Client: A phenylalanine in a loop marks the site on my target, an aspartate aminotransferase family protein from Actinomycetota, possibly just one domain of it.

The target sequence is: MEQTLAVAAGAEEAIGRLDYVEMVRPRQLSVVTFRRIGWTPQEYQEWSESLLRAHFAFVTPTRHGEETVARFAIVNPRTTREDIVAILETMA

The starting antibody Fv is: VH: QVQLVESGGGVVQPGRSLRLSCAASGFTFSDYNMHWVRQTPDRGLEWVAIISASGRFQFYADSVKGRFTISRDNYKNTLYLQMNSLRAEDTAVYFCARLNLRRKRGPYDNYWGQGTLVTVSS VL: DIQMTQSPSTLSASVGDRVTITCRASQSVNNFLAWYQQKPGKAPKLLIYKASNLYTGVPSRFSGSGSGTEFTLTISGLQPDDFVTYYCLQYNRRYTFGQGTKVEIK

Co-folded model of the target and the binder:
């Protein structure tokens, strides 16, 4: 429980250090909503499909108003900070 | 000081395979994404592949996808490029590089090896 | 892959000249565009990142501009060491170099 909140806070911090992603809104518990700057919905779809082939299922495209954005839902206590960093690296 | 040293280049026939290595020193290798970039006199620089710091994710240029495999051994501080089904157009000098530009603030990376020559000819 | 078209392929100029090199992207790369300089037999050297930011230690005669699909490297007051090859690199989605521009002495 508390470990998933810590991983989510770490994800928010990691996003703040990168130049190609940004938070859409402040973190809401273990849910981190963010965008890849300049991506179209098709780019999110292709990215999401590549992550499913790599067996990362806790990150999905979602809606924020009319915009497609990305979301970490960090509910599995086995999800690590290294997993988050690796996924952000795929979006570069 | 950061040092990257490529090896494994040579002359091979089309259709054959070759494996390149890059020995890394002077930094914590497992913290950094790594690249292969190749160069010819007529086509200039061409990005080939990237591997994530952990080795979990790899991306390739379309020209090599399906034929080349980038990998790393973080215990040995070594980056690899396995090149299968080589073609004449794969003839190039191959560089190992650490090129991270994707931070809001520095430091930014500009580290290249000396390159190793791969010649694919009959 | 995003295509990068760099022009001109070769540019003749004299010491002291102001020269301009252009890169066009096949789709928007936002400001994720770098410029590299390469001397013969040497590894590339980073000049500009994020389209317009000068890398540490690079002389102020180098400047970059542009966003989206069109980008320009300008060298104001060419020096003898500047008669070498220049490449743009998009890094918005994966990585694509331009074809290069060789700056030659007239």

Consultant: I number each chain sequentially, rather than by an antibody scheme. The structures and binding effects here are presumably reasonable guesses from a prediction model, and none is measured. Each variant is built on the incumbent, the best design so far, and compared with it.

Client: Heavy Arg103, in CDR-H3, only grazes target Arg17 and Asp19. Is binding lost with Arg103Lys?

Consultant: No, it's predicted to be preserved. Lysine keeps the charge and brushes the same residues, so the exchange probably matters little. The starting design remains the incumbent.

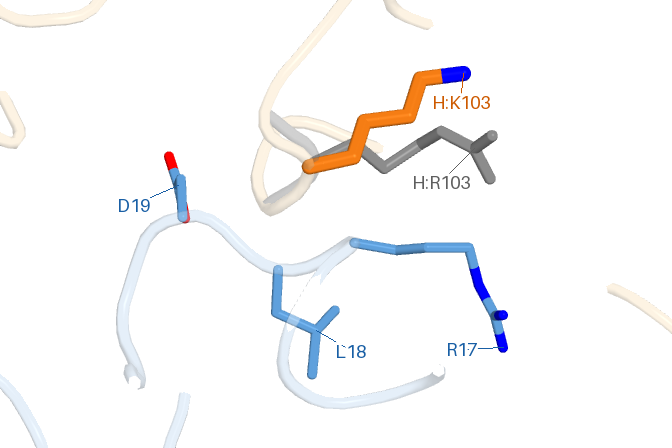
Heavy Arg103Lys beside target Arg17, Leu18 and Asp19, with the old side chain gray, the new one orange and the target blue. Throughout, dashed lines are the polar contacts of just the one model drawn; the text goes by what most predictions agree on, which may be fewer bonds.

Client: Light Phe32, in CDR-L1, rests against target Asp19 and Tyr20, while light Arg93, in CDR-L3, forms salt bridges with target Glu43 and Glu46. Does a variant with Phe32Arg and Arg93Lys outperform the incumbent?

Consultant: No, it underperforms badly in the prediction, with no reliable binding pose. Losing the ring against Tyr20 may hurt, but the two changes can't be separated.

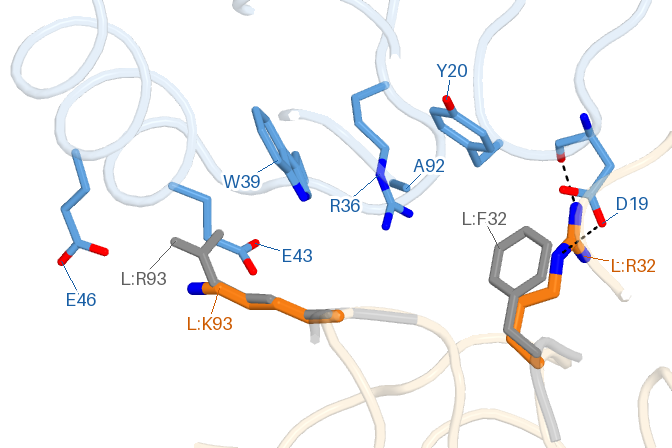
Light Phe32Arg and Arg93Lys with target Asp19, Tyr20, Glu43 and Glu46.

Client: Heavy Phe57, in CDR-H2, contacts target Phe56, Ala86 and Thr90. Heavy Arg102, in CDR-H3, pairs with target Asp19 and lies against Tyr20, near the like-charged Arg36. What's your best estimate for Phe57Tyr with Arg102Lys?

Consultant: It greatly weakens binding, by this estimate. The model finds no convincing placement, so contacts can't explain why. Even conservative changes, an added hydroxyl and a different positive group, can be costly together.

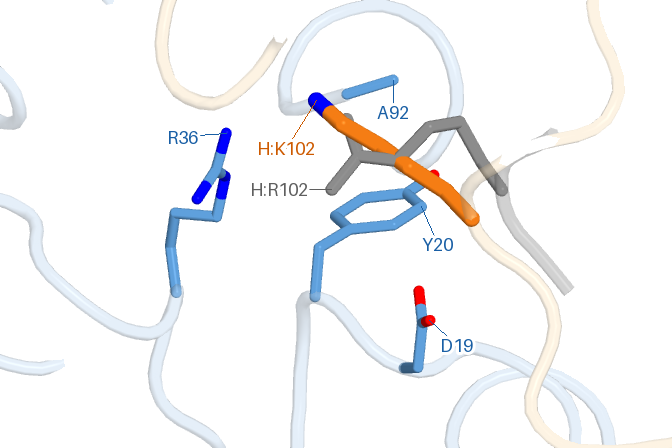
Heavy Arg102Lys with target Asp19, Tyr20 and Arg36.

Client: Heavy Arg102 and light Phe32 both touch target Asp19 and Tyr20. Is binding lost with heavy Arg102Tyr plus light Phe32Tyr?

Consultant: Yes, predicted binding declines sharply, and the pose becomes uncertain. Tyrosine can't make arginine's salt bridge, though either change could be responsible.

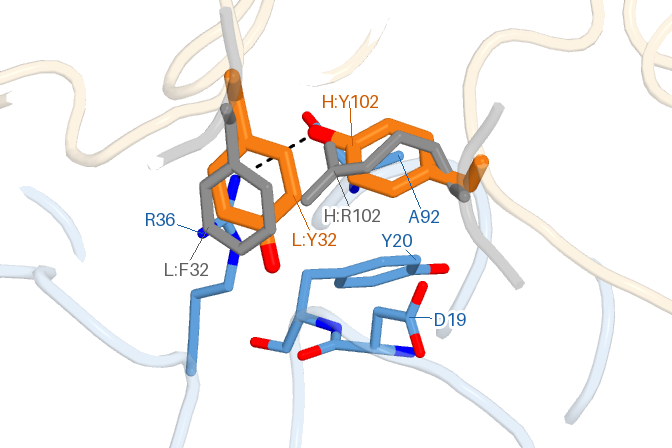
Heavy Arg102Tyr and light Phe32Tyr near target Asp19, Tyr20 and Arg36.

Client: Light Arg94, in CDR-L3, scarcely reaches target Ala92. Does light Arg94Asp outperform the incumbent when combined with heavy Arg102Lys, at that Asp19 salt bridge?

Consultant: No, it's predicted to underperform by a wide margin, again without a dependable pose. Suspicion falls on the recurring loss of Arg102, but reversing a charge near an acidic site could also hurt.

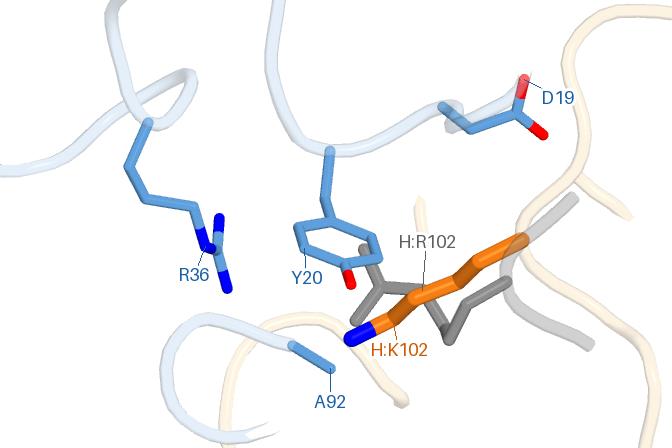
Heavy Arg102Lys among target Asp19, Tyr20, Arg36 and Ala92.

Client: Heavy Ser52, in CDR-H2, just brushes target Glu89, and light Arg93 bridges to target Glu43 and Glu46. Would you estimate that Ser52Ile with Arg93Trp strengthens, weakens or preserves binding?

Consultant: Strengthens it greatly, by this estimate, making this the new incumbent. Heavy Ile52 nestles against target Phe56, Ala86, Glu89 and Thr90. Light Trp93 lies against target Trp39, Glu43, Glu46 and Trp47, with a hydrogen bond to Glu46. Burying these surfaces plausibly outweighs the lost salt bridges, including heavy Arg102's to Asp19, though the credit belongs to the pair.

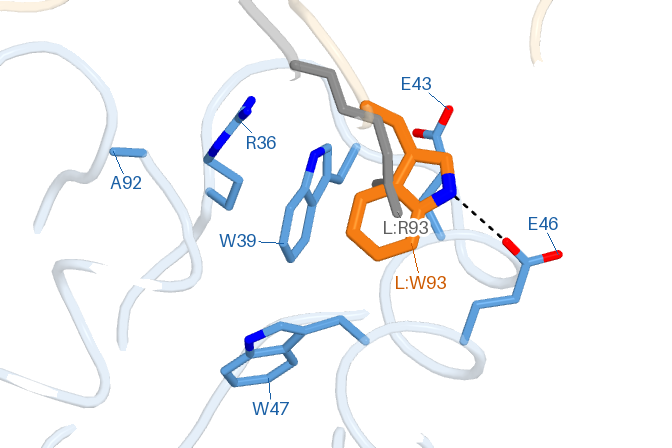
Light Arg93Trp with target Trp39, Glu43, Glu46 and Trp47.

Client: Heavy Ser54, in CDR-H2, skims target Ala86 and Glu89, and heavy Arg103 now hydrogen-bonds through its backbone to target Asp19. Is binding lost with Ser54Tyr and Arg103Thr?

Consultant: Yes, computed binding declines steeply. Tyr54 reaches target Val85 and Ala86, but heavy Ile52 loses Ala86, and Thr103 lacks the backbone bond. The bulky ring may disturb its neighbors' fit, despite new hydrogen bonds elsewhere.

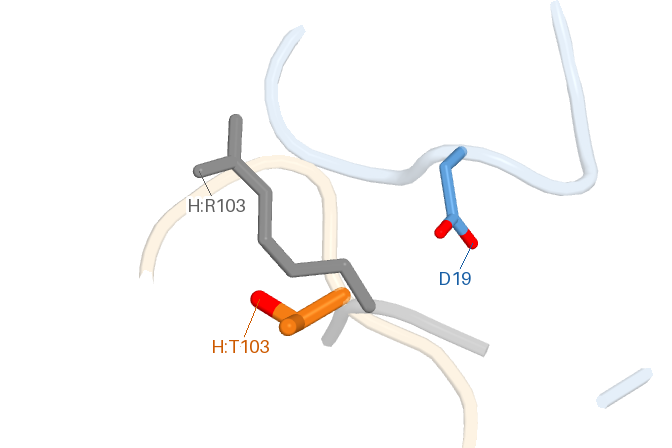
Heavy Arg103Thr beside target Asp19.

Client: Heavy Phe57 now covers target Ser50, Leu51, Ala54, Phe56 and Thr90, while heavy Phe59 also meets Thr90. Does the variant with Phe57Val and Phe59Leu outperform the incumbent?

Consultant: No, it falls far short in the prediction, and no trustworthy pose emerges. Both replacements are hydrophobic, but smaller side chains probably can't cover what the rings do.

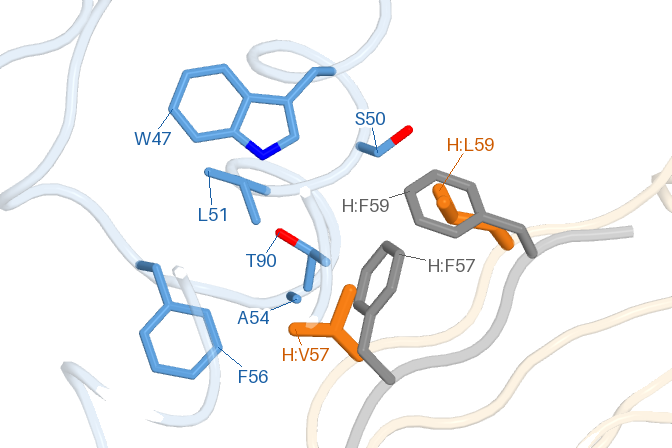
Heavy Phe57Val and Phe59Leu with target Ser50, Leu51, Ala54, Phe56 and Thr90.

Client: Heavy Tyr108, in CDR-H3, hydrogen-bonds to target Asp19, and light Trp93 spans target Trp39, Glu43, Glu46 and Trp47. How do you estimate Tyr108Gly with Trp93Leu affects binding?

Consultant: It weakens it greatly, by this estimate. Gly108 makes no lasting contact, and Leu93 retains only Trp39 and Glu43. Leucine seems too small for this patch, and glycine may also loosen CDR-H3.

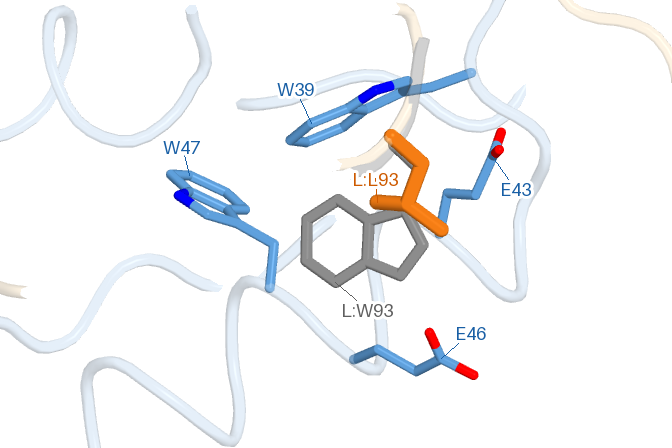
Light Trp93Leu with target Trp39, Glu43, Glu46 and Trp47.

Client: Heavy Ile52 sits against target Phe56, Ala86, Glu89 and Thr90, with heavy Ser54 at the fringe of Ala86 and Glu89. Is binding lost with Ile52His and Ser54His?

Consultant: Yes, modelled binding drops a long way. His52 keeps only Glu89 and Thr90, and His54 has no stable contact. Other contacts go too, including heavy Arg56's salt bridge to target Asp83. Polar rings may fit poorly around the nonpolar Phe56 and Ala86.

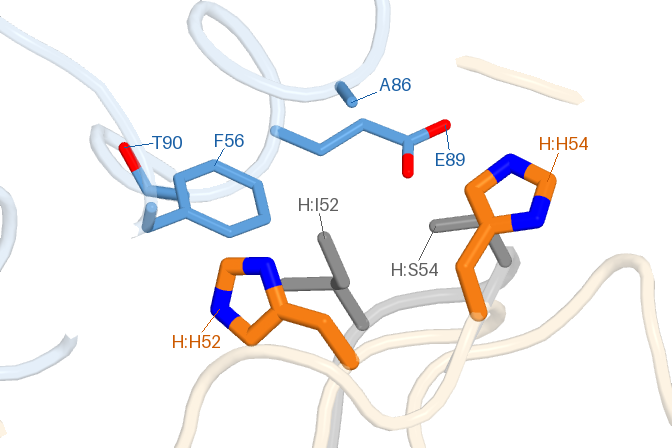
Heavy Ile52His and Ser54His with target Phe56, Ala86, Glu89 and Thr90.

Client: Heavy Asn33, in CDR-H1, hydrogen-bonds to the backbone of target Glu89, and heavy Gly106, in CDR-H3, has no consistent contact. Does Asn33Ile with Gly106Glu outperform the incumbent?

Consultant: Yes, it's predicted to outperform, and both changes carry forward. Ile33 leans on Glu89, while Glu106 makes no regular contact. The heavy Ala53 backbone now bonds to Glu89, and the backbone link to target Asp19 passes from heavy Arg103 to Arg102. The overall fit may be better, although light Trp93 loses its hydrogen bond. Neither change is tested alone.

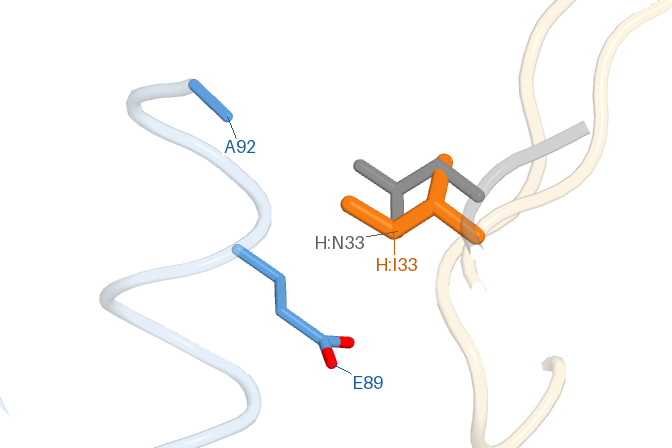
Heavy Asn33Ile with target Glu89 and Ala92.

Client: Heavy Leu101, in CDR-H3, hardly touches target Asp19. Could you estimate whether Leu101Ser strengthens, weakens or preserves binding?

Consultant: Strengthens, by this estimate, so it becomes the incumbent. The contacts don't explain it: Ser101 makes no persistent one, heavy Arg102 leaves target Ala92, and heavy Tyr108 loses its bond to Asp19.

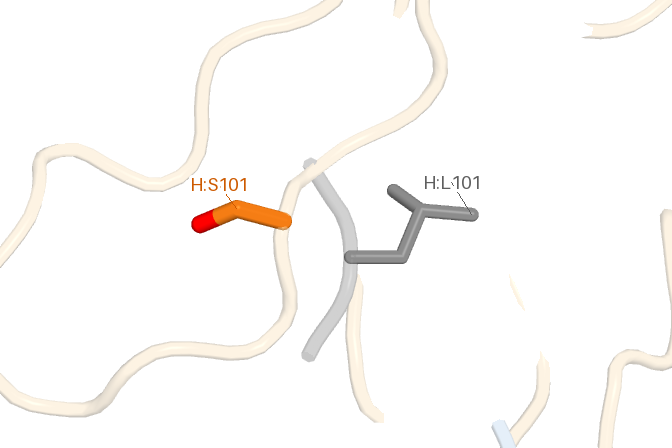
Heavy Leu101Ser, the old binder laid onto the new pose, with no target residue close enough to draw.

Client: Heavy Arg56, in CDR-H2, rests on target Phe56 and forms a salt bridge with target Asp83. Is binding lost with Arg56Leu?

Consultant: No, it's expected to be preserved, and the incumbent stays. Leucine keeps the Phe56 contact without the salt bridge, suggesting that the charge contributes little.

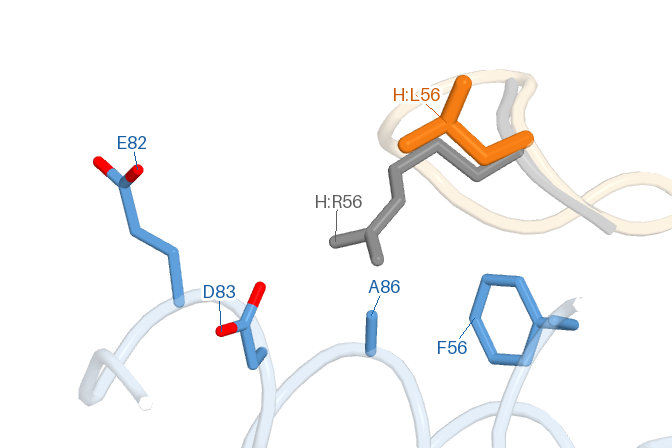
Heavy Arg56Leu with target Phe56, Glu82, Asp83 and Ala86.

Client: Heavy Ile33 contacts target Glu89, and heavy Arg56 has those Phe56 and Asp83 contacts. Does Ile33Arg with Arg56Lys outperform the incumbent?

Consultant: No, they perform alike in the prediction, so neither change is kept. Arg33 lies against target Glu89 and Ala92, and Lys56 keeps only Phe56. Light Trp93 regains its bond to target Glu46, while heavy Lys65 nears the like-charged target Arg53. Both positions may mainly need hydrocarbon contact, which long charged side chains also supply.

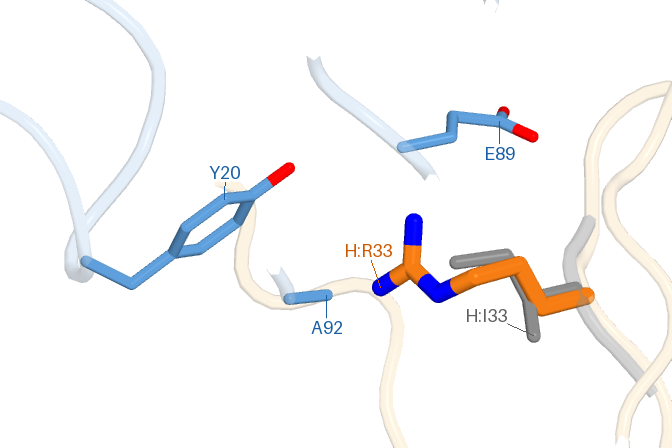
Heavy Ile33Arg with target Tyr20, Glu89 and Ala92.

Client: Light Trp93 lies across target Trp39, Glu43, Glu46 and Trp47. What's your estimate for Trp93Thr alone?

Consultant: It weakens binding, by this estimate. Threonine hydrogen-bonds to Glu43 but gives up the packing. This single change suggests that tryptophan's broad ring is worth more here than one polar bond.

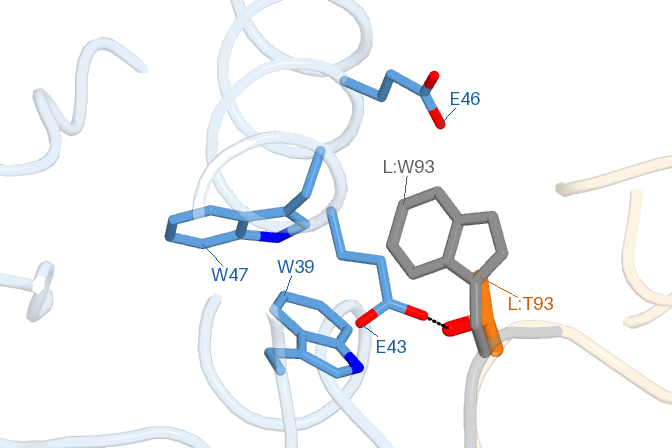
Light Trp93Thr with target Trp39, Glu43, Glu46 and Trp47.

Client: Heavy Lys104, in CDR-H3, runs along target Arg17, Leu18 and Asp19, hydrogen-bonding to the backbones of Gly16 and Arg17. Is binding lost with Lys104Arg?

Consultant: No, predicted binding is preserved, leaving the incumbent in place. Arginine keeps those contacts and adds bonds to the backbones of target Leu18 and Val21. Perhaps these merely replace bonds to water.

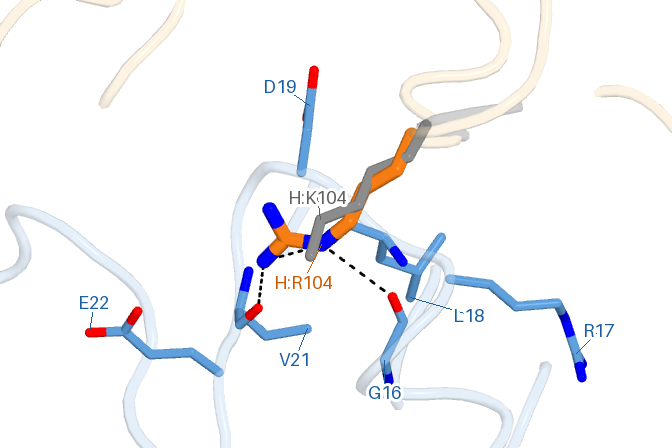
Heavy Lys104Arg along target Gly16, Arg17, Leu18, Asp19 and Val21.

Client: Heavy Phe57 covers the patch around target Leu51 and Phe56. Heavy Arg102 touches target Tyr20 and holds Asp19 by both backbone bond and salt bridge. Does Phe57Gly with Arg102Ala outperform the incumbent?

Consultant: No, it's predicted to underperform. Gly57 only grazes Phe56, and Ala102 has no sustained contact. Removing both side chains probably leaves those surfaces uncovered. The drop is smaller than with earlier changes at these positions, but those are made on different incumbents.

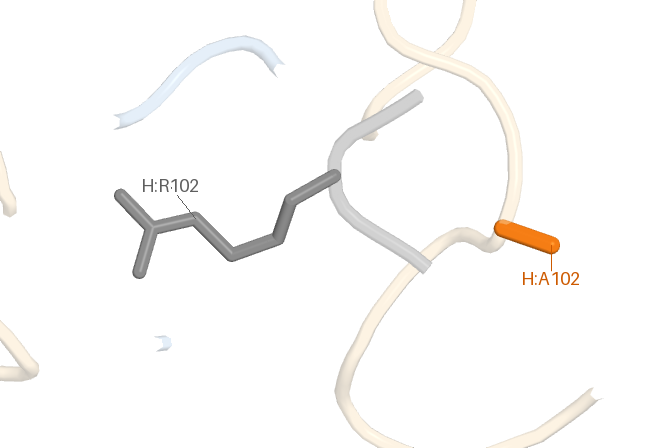
Heavy Phe57Gly and Arg102Ala are the changes, with Arg102Ala shown, the old binder laid onto the new pose and no target residue close enough to draw.

Client: Which design comes out best overall?

Consultant: The one carrying heavy Asn33Ile, Ser52Ile, Leu101Ser and Gly106Glu, plus light Arg93Trp. It's predicted to bind far better than the start, with a confidently modelled interface.

Its sequence is: VH: QVQLVESGGGVVQPGRSLRLSCAASGFTFSDYIMHWVRQTPDRGLEWVAIIIASGRFQFYADSVKGRFTISRDNYKNTLYLQMNSLRAEDTAVYFCARLNSRRKREPYDNYWGQGTLVTVSS VL: DIQMTQSPSTLSASVGDRVTITCRASQSVNNFLAWYQQKPGKAPKLLIYKASNLYTGVPSRFSGSGSGTEFTLTISGLQPDDFVTYYCLQYNWRYTFGQGTKVEIK

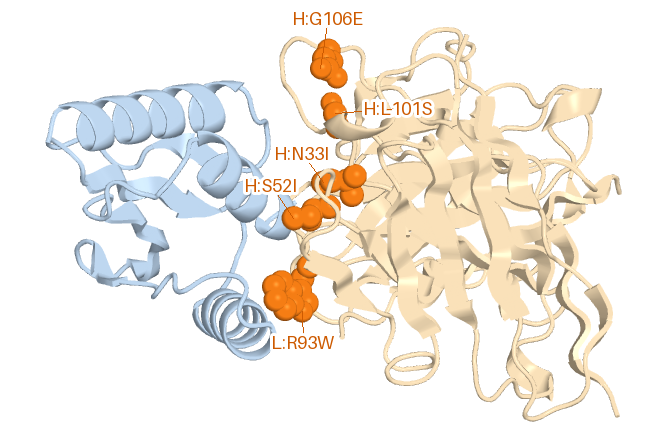
The whole final complex, target pale blue and binder pale orange, with side chains that differ from the start as orange spheres.

Client: What does this target want from a binder?

Consultant: The predictions favor broad packing on two patches: tryptophan at light 93 against target Trp39 and Trp47, and isoleucine at heavy 52 with phenylalanine at heavy 57 around target Phe56 and Thr90. At the target's Asp19 loop, they favor heavy Arg102, light Phe32 and lysine or arginine at heavy 104. Apart from light 93 and heavy 104, that evidence comes from paired changes.

They also favor serine over leucine at heavy 101, and tolerate alternatives at heavy 33 and 56. They argue against shrinking the interface aromatics, replacing heavy Arg102, or putting bulky polar rings at heavy 52 and 54. Although the site is acidic, a close fit appears to count for more than extra salt bridges.